Substitutions in a minibinder against a T9SS type A sorting domain

The target is a T9SS type A sorting domain-containing protein from the Bacteroidota/Chlorobiota group, and the sequence used may be just one domain of it.

Target sequence: MFIQVNSENIFEAYSFEMYSLTGTLILSGNLQQQELHALNLNSIPSGIYLIRIHTNGVTKQIEKIVKE

Starting binder, 91 residues: SRLTVRFHFKRDDRDDVLAIIEKHAEAERSRAKVTVRELTEGVPPDKAVIEVVVEGDDDLKEIVADAYMNVILGVLKEAKAKGYEVRIEWL

Predicted structure:
């Protein structure tokens, strides 16, 4: 699966967090200076998830995804 | 910009969990429009559902997203600390 970060500042360090329906943090990590990022979700069950993109805890972008 | 979440929990916990939700919603109201309402239609009698909507102008999209996440994460953290089970429905 791929995440697109909508940022005009390529020097800003972004992180991501992926949350389940119970608000459980499933996966997190750092994003590089790229517009598109590949995530390996093979071990994660099918369902609906929220991806939070942030810098130092300040949310910049939210993506709601459906994993098939 | 408009972001919606629903919190699902036991009816027995309704007053306590609603109070937690209202506290975190109020903390964000200085920078975003935050609406809290209880849903009753289609909700089983032993369950409660509270919907939170966070809104603002499109030029405030990042502020709205941050307020939204602060409500969600704040509610889940405090509810867990107090022993309440709360499930979220991403919308």
């Amino acid at each position: 699966m791929f995440i697109q970060v909508n940022s005009e500042n390529i020097f800003e360090a972004y992180s991501f967090e992926m949350y389940s329906l119970t608000g459980t943090l499933i996966l997190s990590g750092n994003l590089q200076q790229q517009e598109l990022h590949a995530l390996n979700l093979n071990s994660i069950p099918s369902g609906i998830y929220l991806i939070r993109i942030h810098t130092n805890g300040v949310t910049k972008q939210i993506e709601k995804i459906v994993k098939e | 910009s408009r972001l919606t979440v629903r919190f699902h929990f036991k009816r027995d916990d309704r007053d306590d969990v609603l109070a937690i939700i209202e506290k975190h919603a109020e903390a964000e109201r200085s920078r975003a429009k935050v609406t809290v309402r209880e849903l009753t239609e289609g909700v089983p009698p032993d369950k409660a559902v509270i919907e939170v909507v966070v809104e603002g102008d499109d030029d405030l999209k990042e502020i709205v997203a941050d307020a939204y996440m602060n409500v969600i994460l704040g509610v889940l953290k405090e509810a867990k600390a107090k022993g309440y089970e709360v499930r979220i429905e991403w919308l």

The site is a sheet surface on the target that includes Y19, I48, L50, R52, V58, T59, K60, I62 and K64, bordered by a loop from S20 to T24. The binder lays its second helix across the sheet and brings its fourth strand alongside the loop. All structures and binding outcomes here are computed, and none has been measured. Each candidate is made from the best design so far, the incumbent, and compared with it. Substitutions always refer to the binder.

The first candidate, L76->N, leaves the modelled interaction about as strong as before. This helix position touches target G23 either way. Asparagine adds a hydrogen bond to the G23 backbone, while binder I88 loses its packing on target L21, and the changes may offset each other. The starting design remains the incumbent.

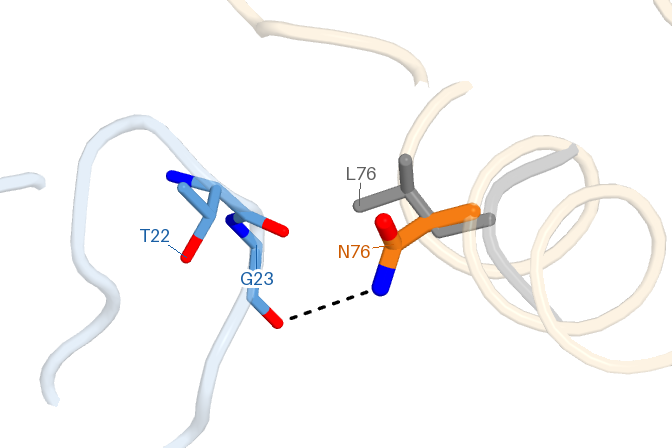
L76->N beside target T22 and G23, with the old side chain gray, the new one orange and target residues blue. Dashes in these pictures mark polar contacts in a single prediction; the discussion ignores those that don't recur across predictions.

N70->D, also in the helix, is predicted to destabilize the complex and is dropped. Neither side chain makes a steady contact with the target, so the contacts do not explain the loss.

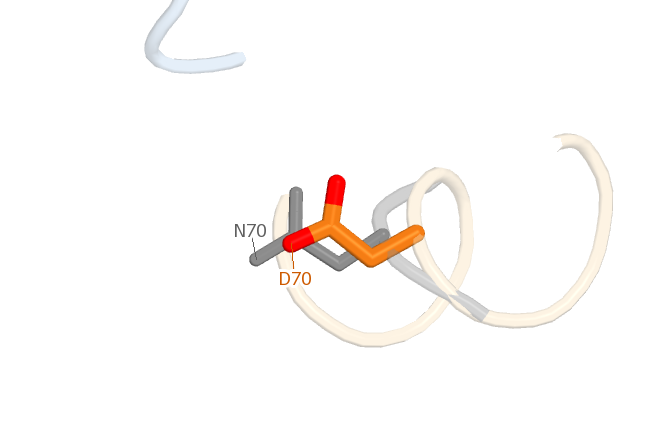
N70->D, with no target residue close enough to be drawn.

With E62->L + D66->M + M69->Y + I88->F, the modelled interaction gets much weaker, and the binder has no reliable placement. In the incumbent, E62 forms a salt bridge with target K60, D66 hydrogen-bonds to the backbone of target T59, and M69 lies against target L50, R52, T59 and I62. Strand residue I88 pairs backbones with target L21. With all four changed together, no single one can be blamed.

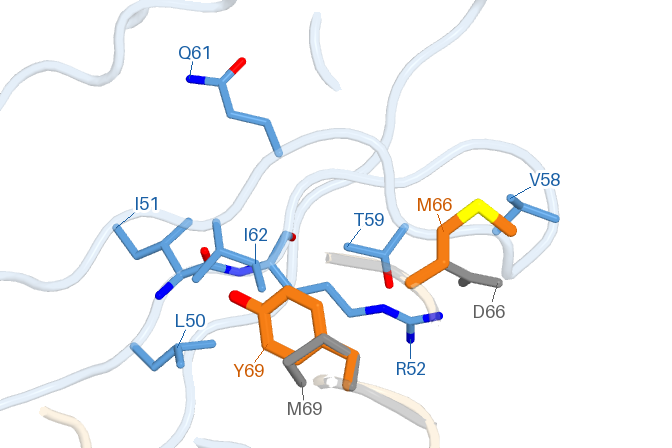
M69->Y and D66->M laid onto the earlier pose, near target L50, R52, V58, T59 and I62.

W90->F is superior by the score and becomes the incumbent. Near the end of the binder's fourth strand, tryptophan rests on target I48 and L50. Phenylalanine keeps both and also reaches L21 and K64, while binder L76 picks up target T22. The smaller ring may settle more easily into this largely hydrophobic patch.

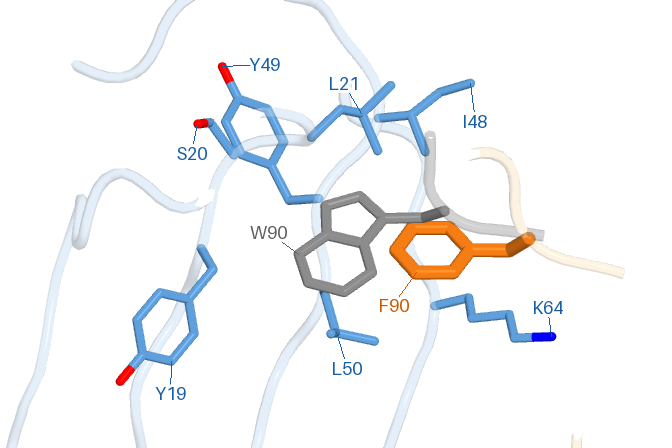
W90->F among target L21, I48, L50 and K64.

R87->Y makes no appreciable difference to the score and is not kept. Arginine at this strand position only grazes target L21 and T22. Tyrosine packs against L21, but that contact seems to add little.

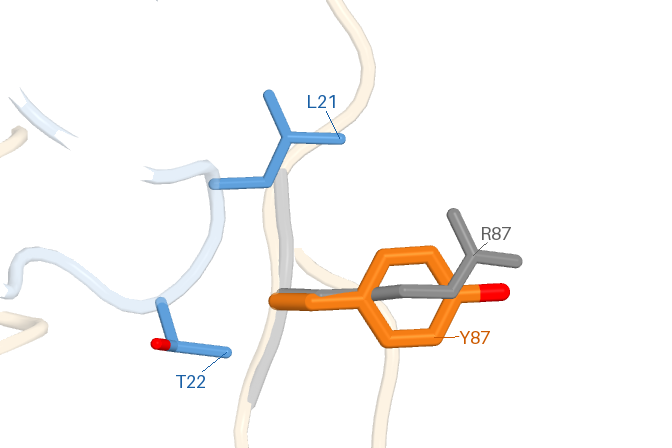
R87->Y next to target L21 and T22.

F90->I is predicted to stabilize the complex further and is carried forward. Isoleucine gives up target L21 and I48, retains L50 and K64, and gains a hydrogen bond from its own backbone to K64. A beta-branched residue suits a strand, and it may position the main chain for that bond.

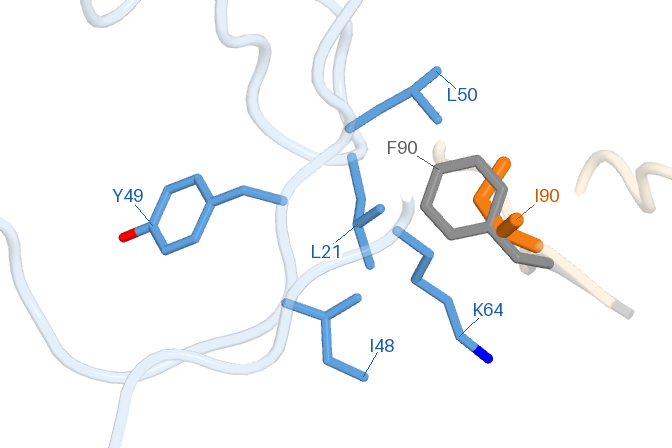
F90->I among target L21, I48, L50 and K64.

Next comes L76->N + V86->F + I88->Q + I90->W, and the modelled interaction gets stronger, making this the incumbent. The restored tryptophan keeps the backbone bond to target K64 and spreads over S20, L21, I48, Y49, L50 and K64, a broader footprint than it had at the start. Q88 preserves the backbone pairing with target L21 without isoleucine's packing. N76 touches target G23 but no longer T22, and F86, in a binder loop, hardly meets the target, like the valine before it. Elsewhere, binder L73 gains target R52, and binder K80 packs on G23 and hydrogen-bonds to the T22 backbone. The gain belongs to the set, although the renewed tryptophan contacts suggest that the fit at 90 depends on its surroundings.

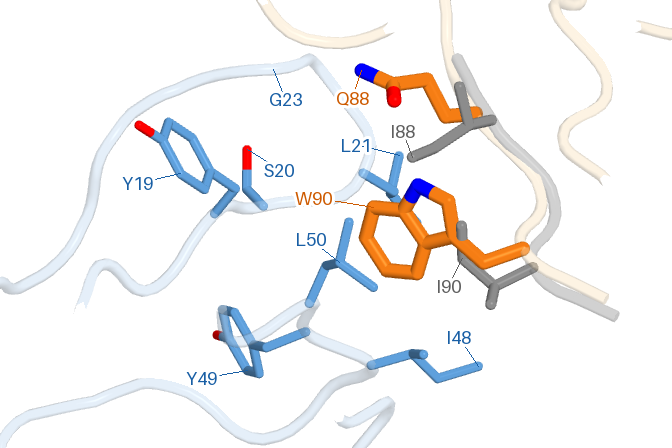
I90->W and I88->Q near target S20, L21, I48, Y49 and L50.

D66->S is inferior by the score and is discarded. Aspartate lies against target V58 and T59 and hydrogen-bonds to the T59 backbone, whereas serine only brushes T59. Serine is polar too, but probably too short to make the same bond.

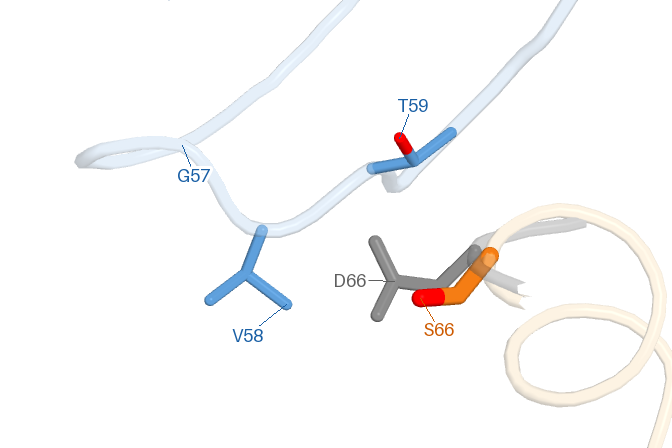
D66->S beside target G57, V58 and T59.

L73->W is predicted to destabilize the complex severely. Leucine fits against target Y19 and R52. Tryptophan keeps R52 but exchanges the packing on Y19 for a hydrogen bond. The indole is probably too bulky here, and the new bond does not rescue it.

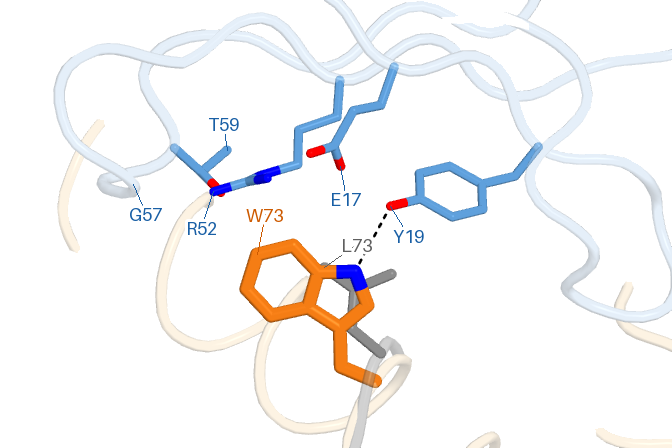
L73->W near target E17, Y19, R52 and T59.

M69->R makes the modelled interaction far weaker, and no dependable pose emerges. Methionine sits at the center of the helix face, among target L50, R52, T59 and I62. Arginine would put a positive charge between hydrophobic side chains and beside target R52, a likely reason for the loss.

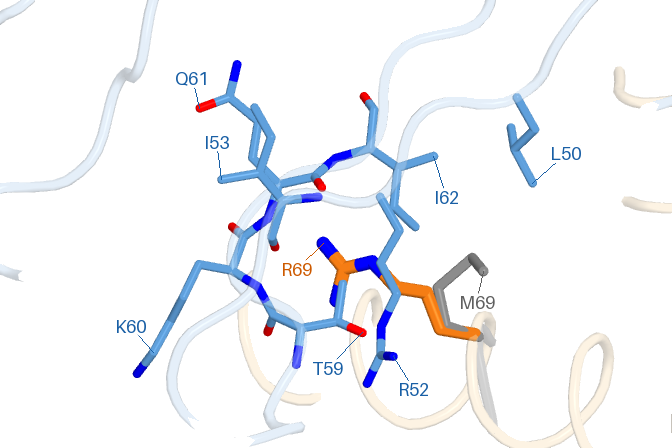
M69->R laid onto the earlier pose, near target L50, R52, T59 and I62.

F86->A scores about level with the incumbent, which stays. Both residues merely skim target L21 and T22, so the ring appears dispensable. Binder K80 loses its packing on target G23 and a hydrogen bond to T24, at no evident cost.

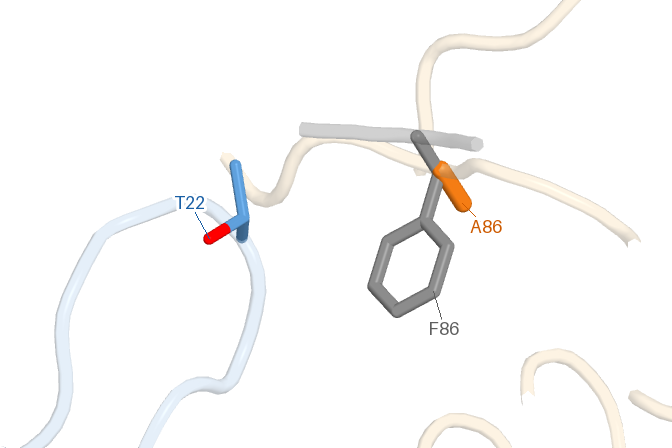
F86->A near target T22.

The combination D66->P + L73->K + K80->L + Q88->N is far inferior by the score, with no trustworthy placement of the binder. Proline removes the carboxylate facing target T59 and may distort the helix, while lysine brings a positive charge toward target R52. Leucine cannot reproduce the side-chain hydrogen bonds of K80 to the target's T22, G23 and T24, and asparagine shortens the residue paired with target L21. Their separate effects cannot be resolved.

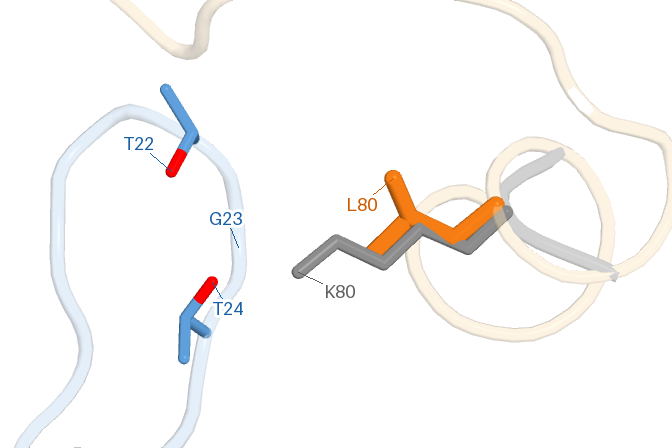
K80->L laid onto the earlier pose, beside target T22, G23 and T24.

R87->V leaves the predicted stability essentially unchanged and is not adopted. In this incumbent, arginine packs on target L21. Valine makes only glancing contact with L21 and T22, so that packing seems to matter little.

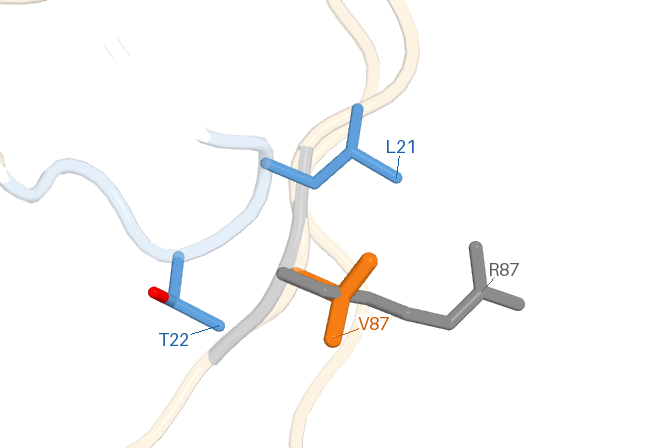
R87->V next to target L21 and T22.

For F86->L, the modelled interaction again holds steady, and the incumbent stands. Leucine is as peripheral to target L21 and T22 as phenylalanine. Binder K80 loses its bond to the target's T22 backbone and its packing on G23, and binder R87 comes away from L21, which suggests that these edge contacts are loose.

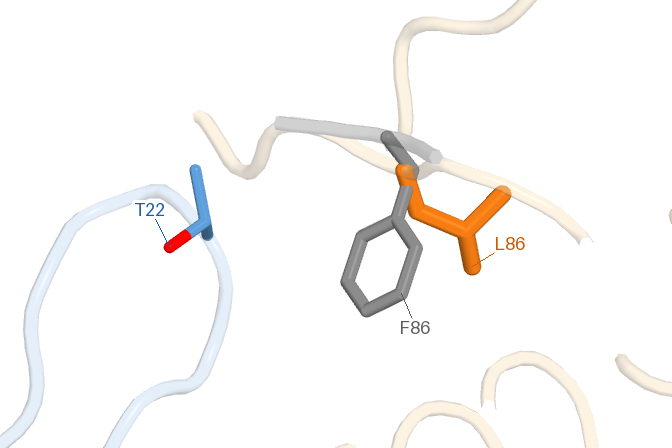
F86->L near target T22.

D66->V is predicted to destabilize the complex greatly, and the binder adopts a different pose. Valine ends up against target Y19 and G23, instead of V58 and T59. Its side chain cannot hydrogen-bond, so, taken with the serine result, this suggests that the aspartate's bond to T59 helps hold the helix in register.

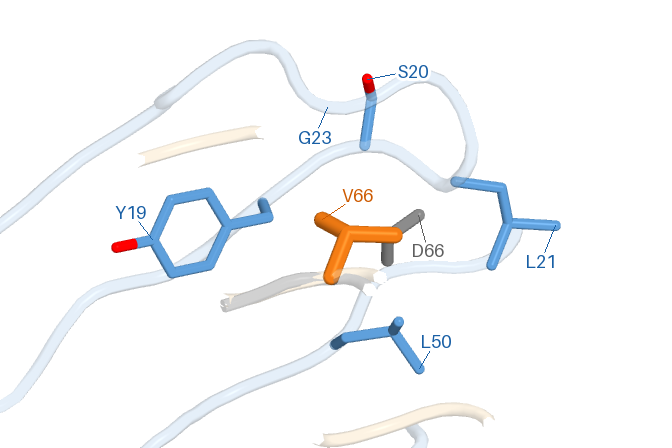
D66->V with the old binder laid onto the new pose, near target Y19, L21, G23 and L50.

With M69->I, the modelled interaction gets much weaker. Isoleucine still meets target R52, T59 and I62 but misses L50. Binder D66 also loses target V58 and binder L73 loses target R52, although binder N76 gains a bond to the target's G23 backbone. Hydrophobicity alone seems insufficient, and the site probably needs methionine's reach and flexibility.

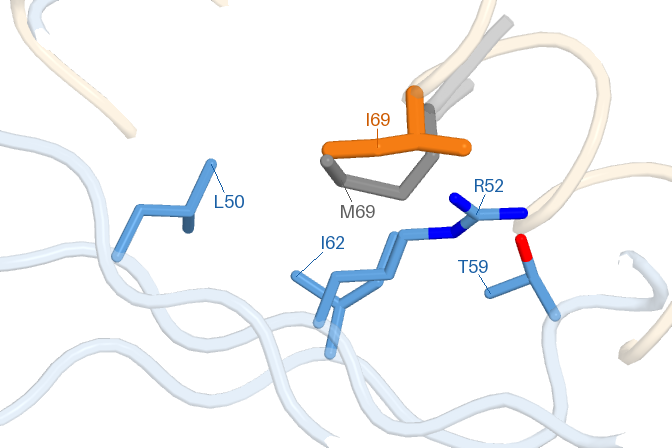
M69->I among target L50, R52, T59 and I62.

R87->F is neither superior nor inferior by the score, and is set aside. The ring has only a light touch on target L21 and T22, where arginine packed on L21. Binder Q88 gains packing on L21 and a hydrogen bond to its backbone, without a net predicted benefit.

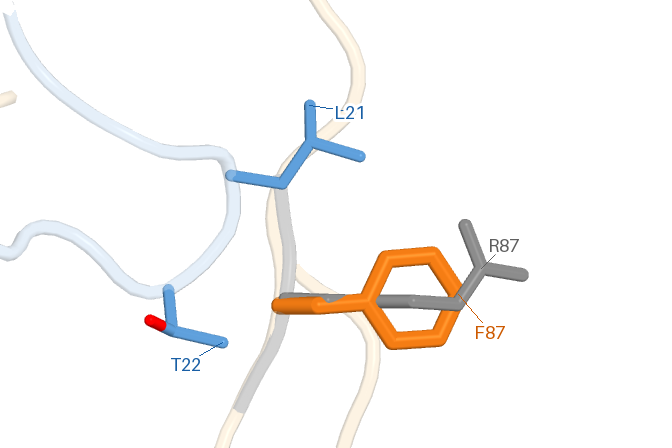
R87->F next to target L21 and T22.

R87->I likewise has no clear effect on the modelled interaction. Isoleucine trades the packing on target L21 for marginal contact with L21 and T22, consistent with a position indifferent to the side chains tried.

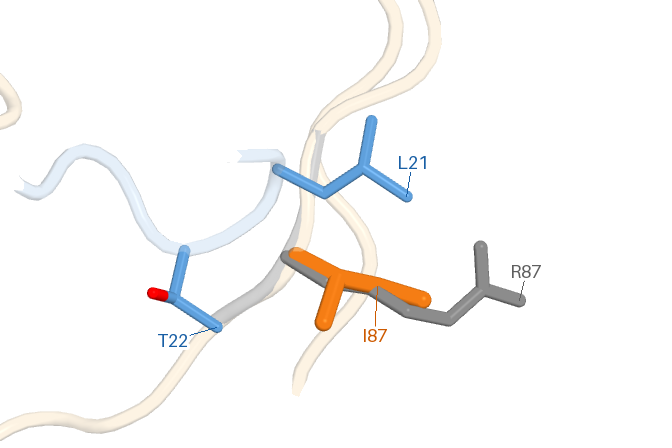
R87->I next to target L21 and T22.

The best design overall is the one produced by L76->N + V86->F + I88->Q + I90->W. It is far superior to the start by the score, and its interface is predicted with confidence. Because position 90 returns to tryptophan, the net change is just L76->N + V86->F + I88->Q.

Final binder: SRLTVRFHFKRDDRDDVLAIIEKHAEAERSRAKVTVRELTEGVPPDKAVIEVVVEGDDDLKEIVADAYMNVILGVNKEAKAKGYEFRQEWL

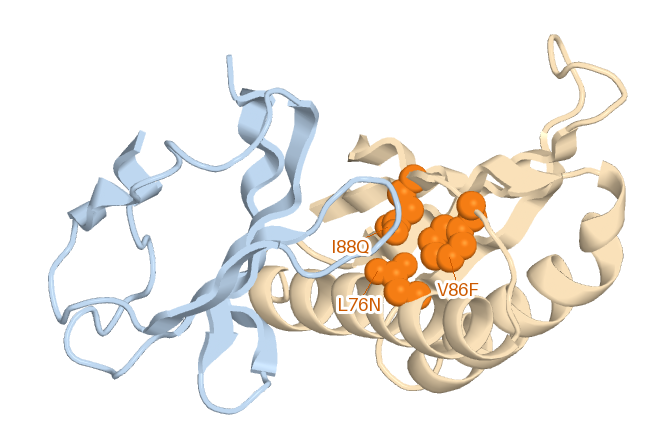
The final complex, with the target pale blue, the binder pale orange and side chains that differ from the start as orange spheres.

Against this target, the predictions favor a closely fitted helix face built on three binder residues. These are an aspartate at 66 bonding to the target's T59 backbone, a flexible, uncharged methionine at 69 reaching target L50 and I62, and a moderately sized leucine at 73 against target Y19 and R52. Binder E62 paired with target K60, and binder A65 and Y68 on target I62, accompany this core, though none is tested alone.

Along the strand, the favored designs keep backbone pairing between binder 88 and target L21, and place a hydrophobic residue at 90 over target L50, ideally with a backbone bond to K64. Phenylalanine, isoleucine and tryptophan each serve there, with the preference apparently set by context. Binder 76 accepts leucine or asparagine, and 86 and 87 tolerate every replacement tried. The changes to avoid are shortening or removing the polar group at 66, adding charge or branching at 69, putting a bulky ring at 73, and introducing aspartate at 70.